The target is an AcrR family transcriptional regulator from a hydrothermal vent metagenome.

Target sequence: MVGPSKQFDQQEALSKALNVFWNKGYEATSMQDLVASMGINRASMYQTYGNKHALFVLSLDLYIRMSLSNIQKMTDTFVSESDSSFDSLQRVFETMIETGYKGEQNGCFINNTAIELASHDPDIAKKIRQFWIDFENIFTTHIQHAIDNNEIDADTNAKQISSLLNINLQGLMVKSKTSVTKDELLALVQSLFDLVRHRTT

Starting minibinder: SKEEALKAAEEFMKEQGFPDDFIELIVELYKERGLTPKEILAYAFAYSFFNGGGSFDFLLSDDDSFFDEFVSELSAIFDDDDDDDD

Computed backbone of the complex, before any changes:
Amino acid sequence: MVGPSKQFDQQEALSKALNVFWNKGYEATSMQDLVASMGINRASMYQTYGNKHALFVLSLDLYIRMSLSNIQKMTDTFVSESDSSFDSLQRVFETMIETGYKGEQNGCFINNTAIELASHDPDIAKKIRQFWIDFENIFTTHIQHAIDNNEIDADTNAKQISSLLNINLQGLMVKSKTSVTKDELLALVQSLFDLVRHRTT
Amino acid sequence: SKEEALKAAEEFMKEQGFPDDFIELIVELYKERGLTPKEILAYAFAYSFFNGGGSFDFLLSDDDSFFDEFVSELSAIFDDDDDDDD
Repeated sequence: MVGPSKQFDQQEALSKALNVFWNKGYEATSMQDLVASMGINRASMYQTYGNKHALFVLSLDLYIRMSLSNIQKMTDTFVSESDSSFDSLQRVFETMIETGYKGEQNGCFINNTAIELASHDPDIAKKIRQFWIDFENIFTTHIQHAIDNNEIDADTNAKQISSLLNINLQGLMVKSKTSVTKDELLALVQSLFDLVRHRTT
Repeated sequence: SKEEALKAAEEFMKEQGFPDDFIELIVELYKERGLTPKEILAYAFAYSFFNGGGSFDFLLSDDDSFFDEFVSELSAIFDDDDDDDD
């Protein structure tokens, strides 16, 4: 049976490739690692996905789609259970802290990719920059609703605040990898949202 | 009986393919302050952000009916906790 490239679930195989890259990083991942994990032969992998770099770019695209969809779904869930867009966004941050703090993790795939590849791979850098723009726009929508509902000051720049919230979220995620307790991180989230809620001119 | 409902929820999540460390987190948080089934699903979305696919690949599904059924099944499990404690 030679060349069975069309007899496998392409999305499932791509998810397995994403996991290998997430665990080992781009440079340390061999083609043998990928073939073994994806459960397809090397010829099928090349025919369907291209070389290692092309497969990595597809894996990055999959992660980006998953992450934006999941953040949107998480936010929608909290909004459906609350009258406050602002409180819902705070719940998103708290949930991210509580899940990101628990146990051993591979780290953030976007941040790991940025550190490893973005400085010398302009196409990957562009994808990462667009991810952060799209990620922040999810926050912007909810900050704008909070403004419109008089939950925070009417003179608030929703886009600017959303960018600052994202920067703080990323900083909190880095800080969570130190000896700081979960409760200290959650207290910082509360302080951050208190500052935004009580902004005055 | 509340312990029985939480145990049943834990078993249900294992059957759905949720990782053990995620289930441990949910059990911890539920004991601390309670969680609704929708909140449990929100934690699953957040968990997938930090942890590779593997057994969480079903979160990549475009079929929202799975998520509705998950919430419905957990709601049933937790509501049975109220039926007959006495």

All structures were computer-generated, and the effects on binding were predicted from them rather than measured.

## Candidate 1

With isoleucine in place of the binder's Glu28, phenylalanine in place of Ala46 and glycine in place of Asn51, the complex was predicted to form far less readily. Ala46, on binder helix 3, had rested against target Met74 and Thr99. The new ring also reached target Ile71, Val92, Thr95 and Met96, but binder Ser48 lost its hydrogen bond to target Asn70, and binder Phe49 lost target Met96. That suggested crowding, although removing Glu28's salt bridge to target Lys102 may also have mattered. The starting design remained the parent sequence.

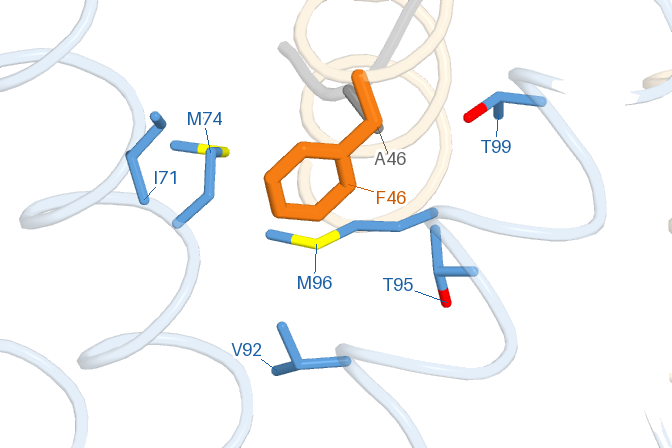
Phenylalanine (orange) in place of Ala46 (gray), with target Ile71, Met74, Val92, Thr95, Met96 and Thr99 in blue. Throughout, dashed lines are the polar contacts of just the one model drawn; the discussion ignores those that don't recur across predictions.

## Candidate 2

Here's what asparagine in place of Asp21, glutamate in place of Lys38 and leucine in place of Phe45 did to this binder: they left predicted affinity about unchanged. On helix 3, leucine covered target Asn70, Lys73 and Met74 as the ring had. Glu38 brought a negative charge near target Glu81, with no evident net penalty.

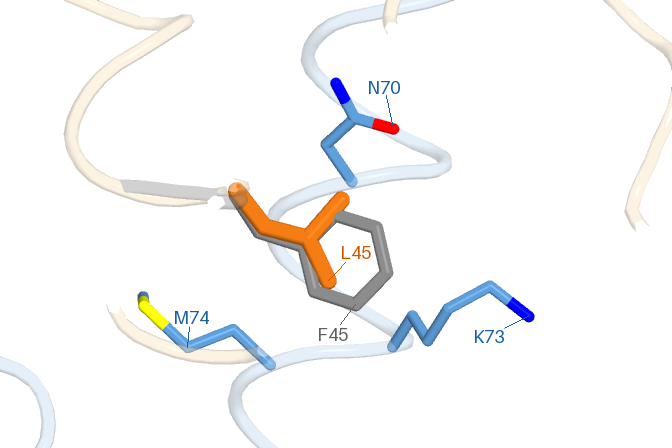
Leucine in place of Phe45, beside target Asn70, Lys73 and Met74.

## Candidate 3

The changes were aspartate in place of Glu39, tryptophan in place of Tyr43 and serine in place of Ala46, all on helix 3. The modelled hold was about the same. Tryptophan kept tyrosine's packing against target Thr95, Glu98 and Thr99 but lost its hydrogen bonds to target Arg91 and Glu98. Asp39 gained a salt bridge to that arginine, and Ser46 a hydrogen bond to target Thr99, so gains and losses may have cancelled.

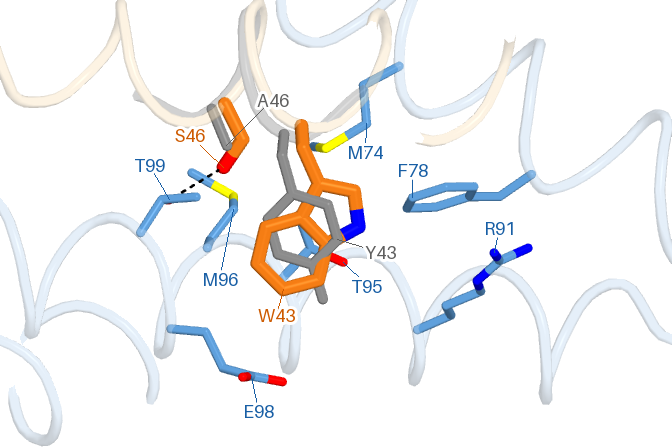
Tryptophan in place of Tyr43 and serine in place of Ala46, near target Met74, Arg91, Glu98 and Thr99.

## Candidate 4

The predicted grip of the variant with tyrosine in place of Asp21, asparagine in place of Phe45 and alanine in place of Phe50 loosened greatly. Phe50, on helix 3, had lain against target Met96, Gly100 and Met173, a surface alanine hardly reached. Asn45 retained only target Asn70. Lost hydrophobic burial was the likely cause, though neither ring's share was isolated.

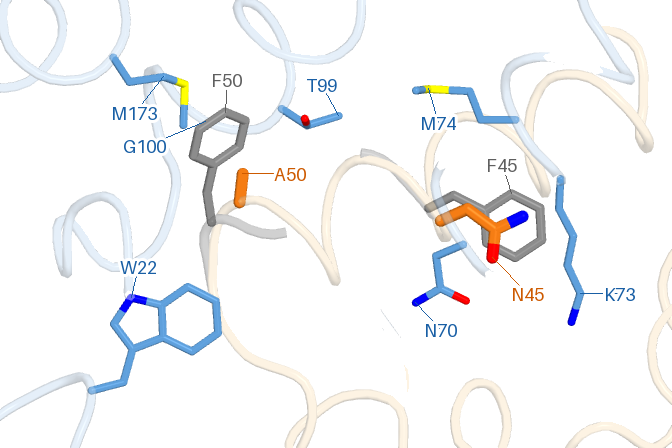
Alanine in place of Phe50 and asparagine in place of Phe45, near target Asn70, Met74, Met96 and Met173.

## Candidate 5

With tyrosine in place of Arg33, the complex was expected to form less readily. This binder loop arginine had made a salt bridge with target Glu98, which tyrosine only brushed. The bridge was apparently worth more than relief from the nearby positive charge of target Arg91.

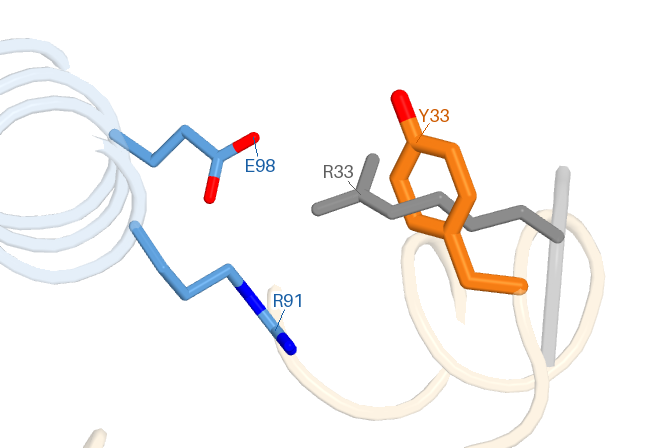
Tyrosine in place of Arg33, with target Arg91 and Glu98.

## Candidate 6

Isoleucine in place of Leu25, tyrosine in place of Phe45 and alanine in place of Ser61 kept computed affinity roughly level. Tyrosine preserved the packing against target Asn70, Lys73 and Met74. On helix 2, Ile25 gave up leucine's close fit against target Thr99 and Lys102, while position 61 had been peripheral anyway.

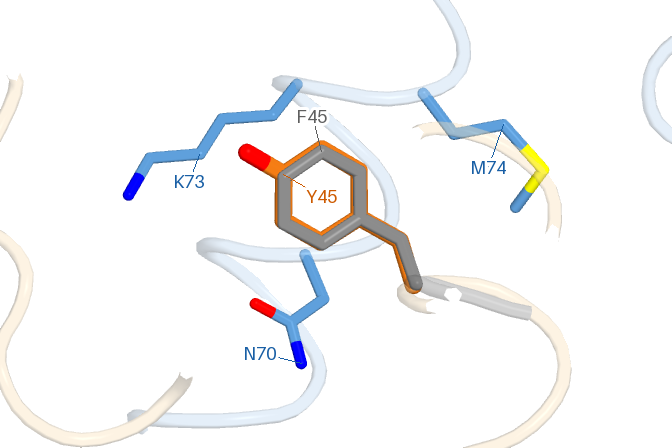
Tyrosine in place of Phe45, beside target Asn70, Lys73 and Met74.

## Candidate 7

The change was methionine in place of Ala46, and the predicted hold was looser. The longer side chain added target Thr95 and Met96 to alanine's contacts, while binder Phe49 traded packing against target Met96 for Tyr63. Methionine seemed to compete with its own neighbour for space.

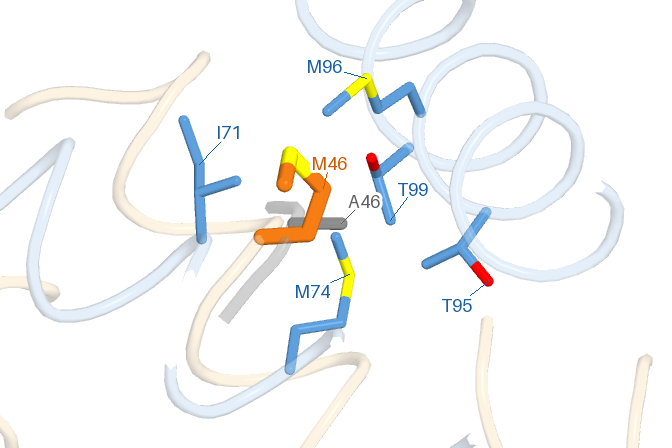
Methionine in place of Ala46, among target Ile71, Met74, Thr95, Met96 and Thr99.

## Candidate 8

The modelled grip of the variant with glutamine in place of Asp21, valine in place of Ala46 and phenylalanine in place of Leu59 loosened. Binder positions 21 and 59 only skimmed the target before and after. Valine was the likelier cause, since it reached target Thr95 and Met96 while binder Phe49 again lost that methionine.

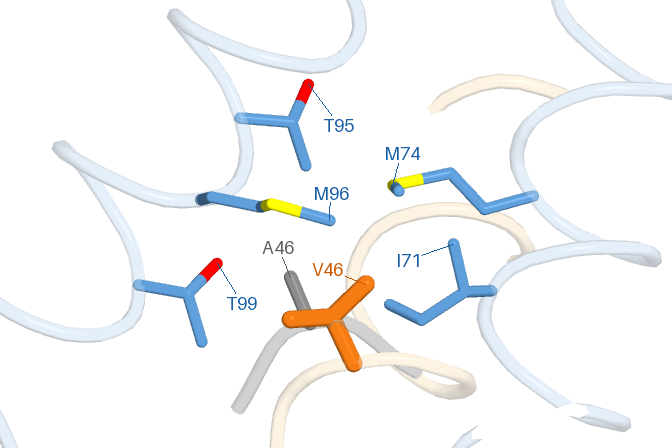
Valine in place of Ala46, among target Ile71, Met74, Thr95, Met96 and Thr99.

## Candidate 9

With arginine in place of Ala46, the complex was predicted to form much less readily. Arginine lay against target Met96 and Thr99, and binder Phe45 lost its packing against target Asn70 and Met74. A long, charged side chain probably suited this tight, largely nonpolar site poorly.

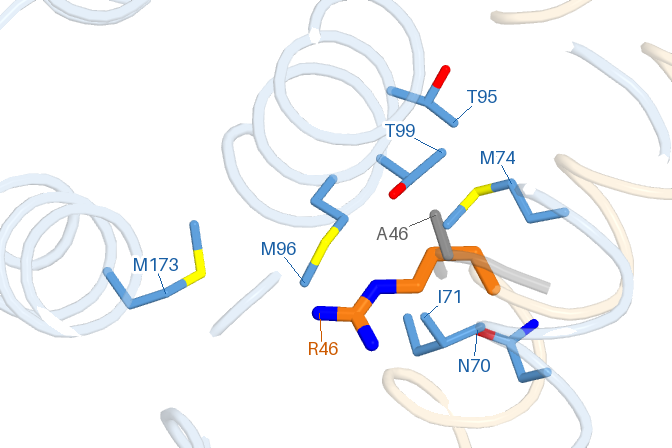
Arginine in place of Ala46, near target Asn70, Met74, Met96 and Thr99.

## Candidate 10

Here's what leucine in place of Phe45 did alone: it left predicted affinity about where it was. Contacts with target Asn70, Lys73 and Met74 persisted, suggesting that this patch needed nonpolar bulk but not necessarily a ring.

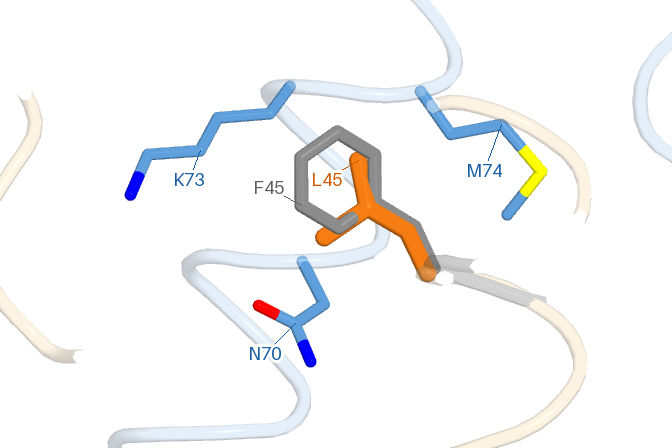
Leucine in place of Phe45, against target Asn70, Lys73 and Met74.

## Candidate 11

The change was glutamine in place of Tyr47, on helix 3, and the computed hold was about as tight as before. Glutamine settled against target Thr99, which tyrosine had only grazed, but the closer contact brought no clear benefit.

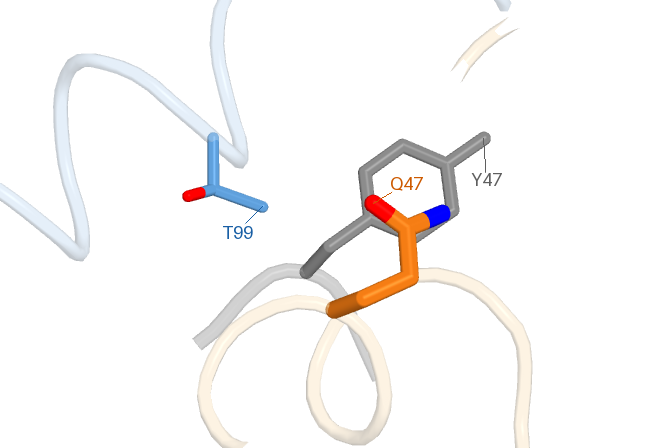
Glutamine in place of Tyr47, beside target Thr99.

## Candidate 12

The predicted grip of the variant with only valine in place of Ala46 loosened sharply. Valine again reached target Thr95 and Met96, and binder Phe49 lost the latter. Branching next to the backbone probably left valine little way to avoid crowding. The contacts did not explain why candidate 8 had suffered less.

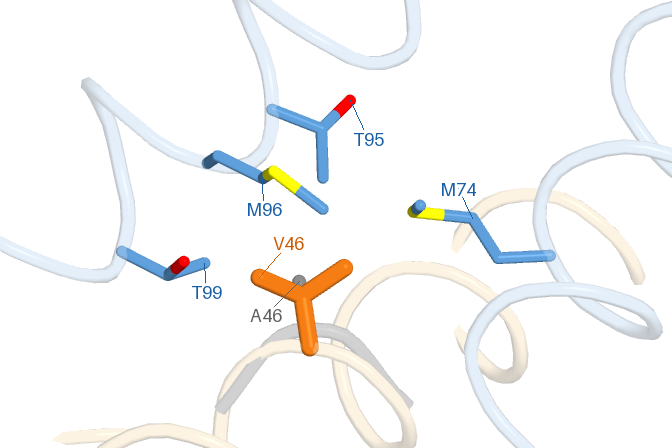
Valine in place of Ala46, with target Met74, Thr95, Met96 and Thr99.

## Candidate 13

With tyrosine in place of Phe45, serine in place of Ala46 and glutamine in place of Asp57, the complex was predicted to form more readily. Serine kept alanine's contacts and added a hydrogen bond to target Thr99 with little extra bulk. Tyrosine retained target Asn70, Lys73 and Met74, while Gln57, on helix 4, lightly touched target Ser15 and Lys16. Both Tyr45 and Ser46 had appeared in neutral candidates, so no single change could take the credit. All three were carried forward, replacing the starting design as the parent sequence.

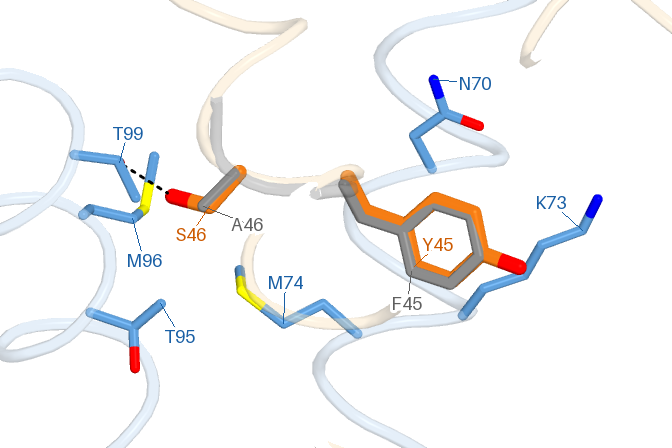
Serine in place of Ala46 and tyrosine in place of Phe45, near target Asn70, Lys73, Met74 and Thr99.

## Candidate 14

Phenylalanine in place of Leu35 lowered predicted affinity relative to the new parent sequence. This binder loop position went from faint contact with target Arg91 to no consistent contact, too small a difference to explain the result.

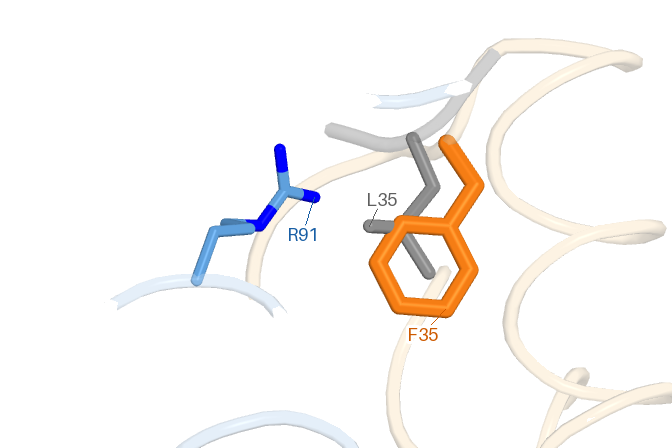
Phenylalanine in place of Leu35, with target Arg91.

## Candidate 15

The change was serine in place of Thr36, and the modelled hold was essentially unaltered. Both small hydroxyl side chains only brushed target Glu81 from the loop. Binder Asp64 lost a salt bridge with target Lys73 at no apparent cost.

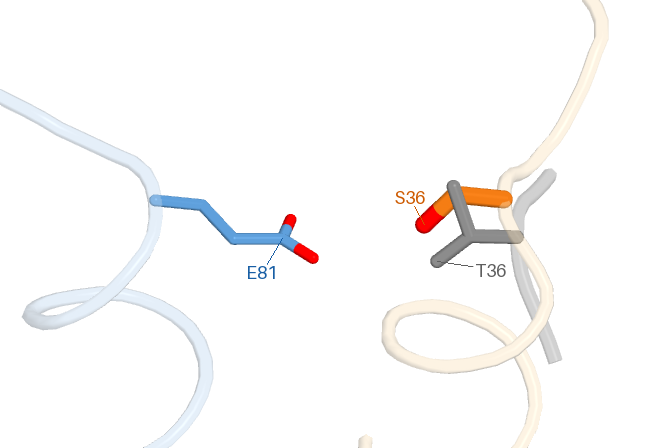
Serine in place of Thr36, near target Glu81.

## Candidate 16

The expected grip of the variant with valine in place of Leu25, threonine in place of Ser46 and tyrosine in place of Leu59 loosened greatly. The binder shifted on the target. Threonine reached target Thr95 and Met96 but lacked serine's hydrogen bond to target Thr99. Val25 also lost that target residue, and Tyr59 made no lasting contact. Threonine's valine-like branching fitted the crowding explanation, though it was not tested alone.

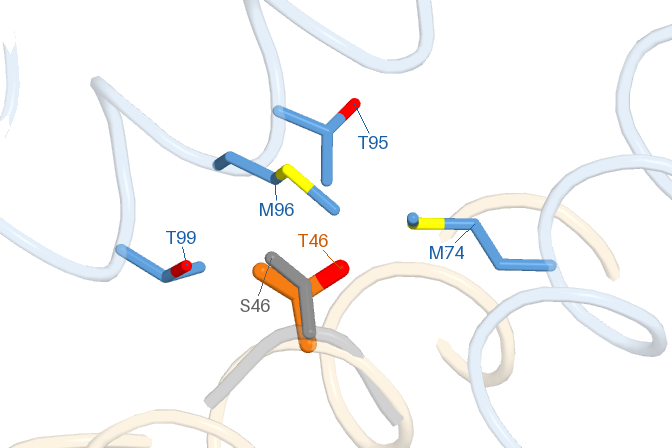
Threonine in place of Ser46, among target Met74, Thr95, Met96 and Thr99.

## Candidate 17

With proline in place of Gly53, the complex was predicted to form more readily. This binder loop glycine had made a backbone hydrogen bond to target Asn19. Proline instead nestled against target Leu18, Leu62 and Met66, while binder Leu60 moved from target Met66 to Glu12. Covering that hydrophobic patch, and perhaps stiffening the loop, plausibly outweighed the lost bond. The change was kept.

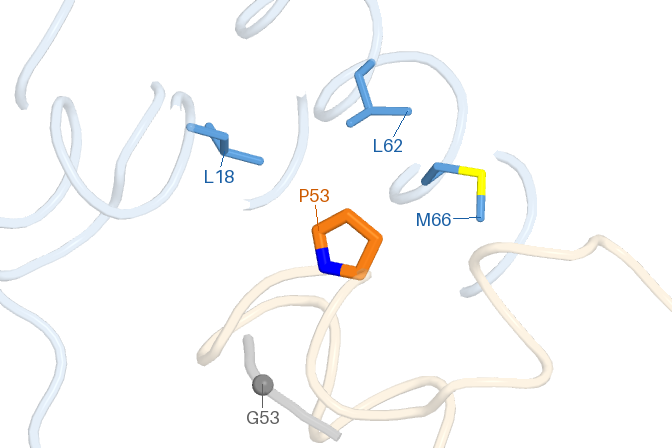
Proline in place of Gly53, with the old binder overlaid on the new pose beside target Leu18, Leu62 and Met66.

## The resulting design

Candidate 17 was the best overall, carrying Tyr45, Ser46, Pro53 and Gln57. Its interface was modelled with confidence, and it was predicted to bind far better than the starting design.

Final sequence: SKEEALKAAEEFMKEQGFPDDFIELIVELYKERGLTPKEILAYAYSYSFFNGPGSFQFLLSDDDSFFDEFVSELSAIFDDDDDDDD

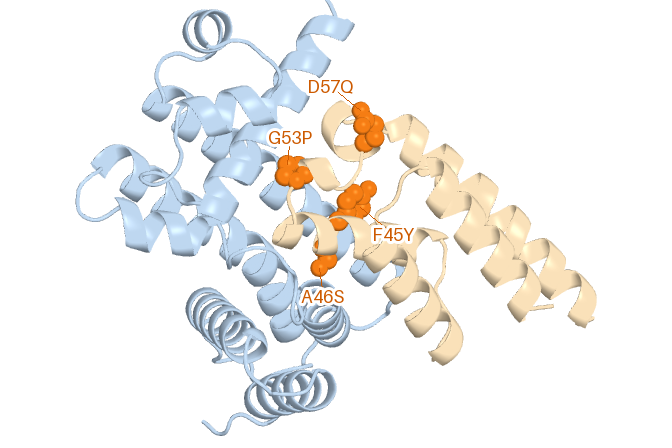
The whole final complex, with the target pale blue, the binder pale orange and the side chains that differ from the start as orange spheres.

The predictions favored an interface carried by binder helix 3. Phe49 and Phe50 supplied large hydrophobic side chains around target Met96, and Tyr43 lay along target Thr95, Glu98 and Thr99. Binder position 45 accepted phenylalanine, leucine or tyrosine, whereas shrinking it together with Phe50 fared badly. In the loops, the models favored arginine at binder position 33, paired with target Glu98, and proline at 53, against the target's leucine and methionine patch.

Above all, the predictions favored keeping binder position 46 small, as alanine or as a serine able to hydrogen-bond to target Thr99. Bulky, branched or charged side chains were the ones to avoid there: every candidate carrying one had weaker predicted binding, even when the new residue touched more of the target.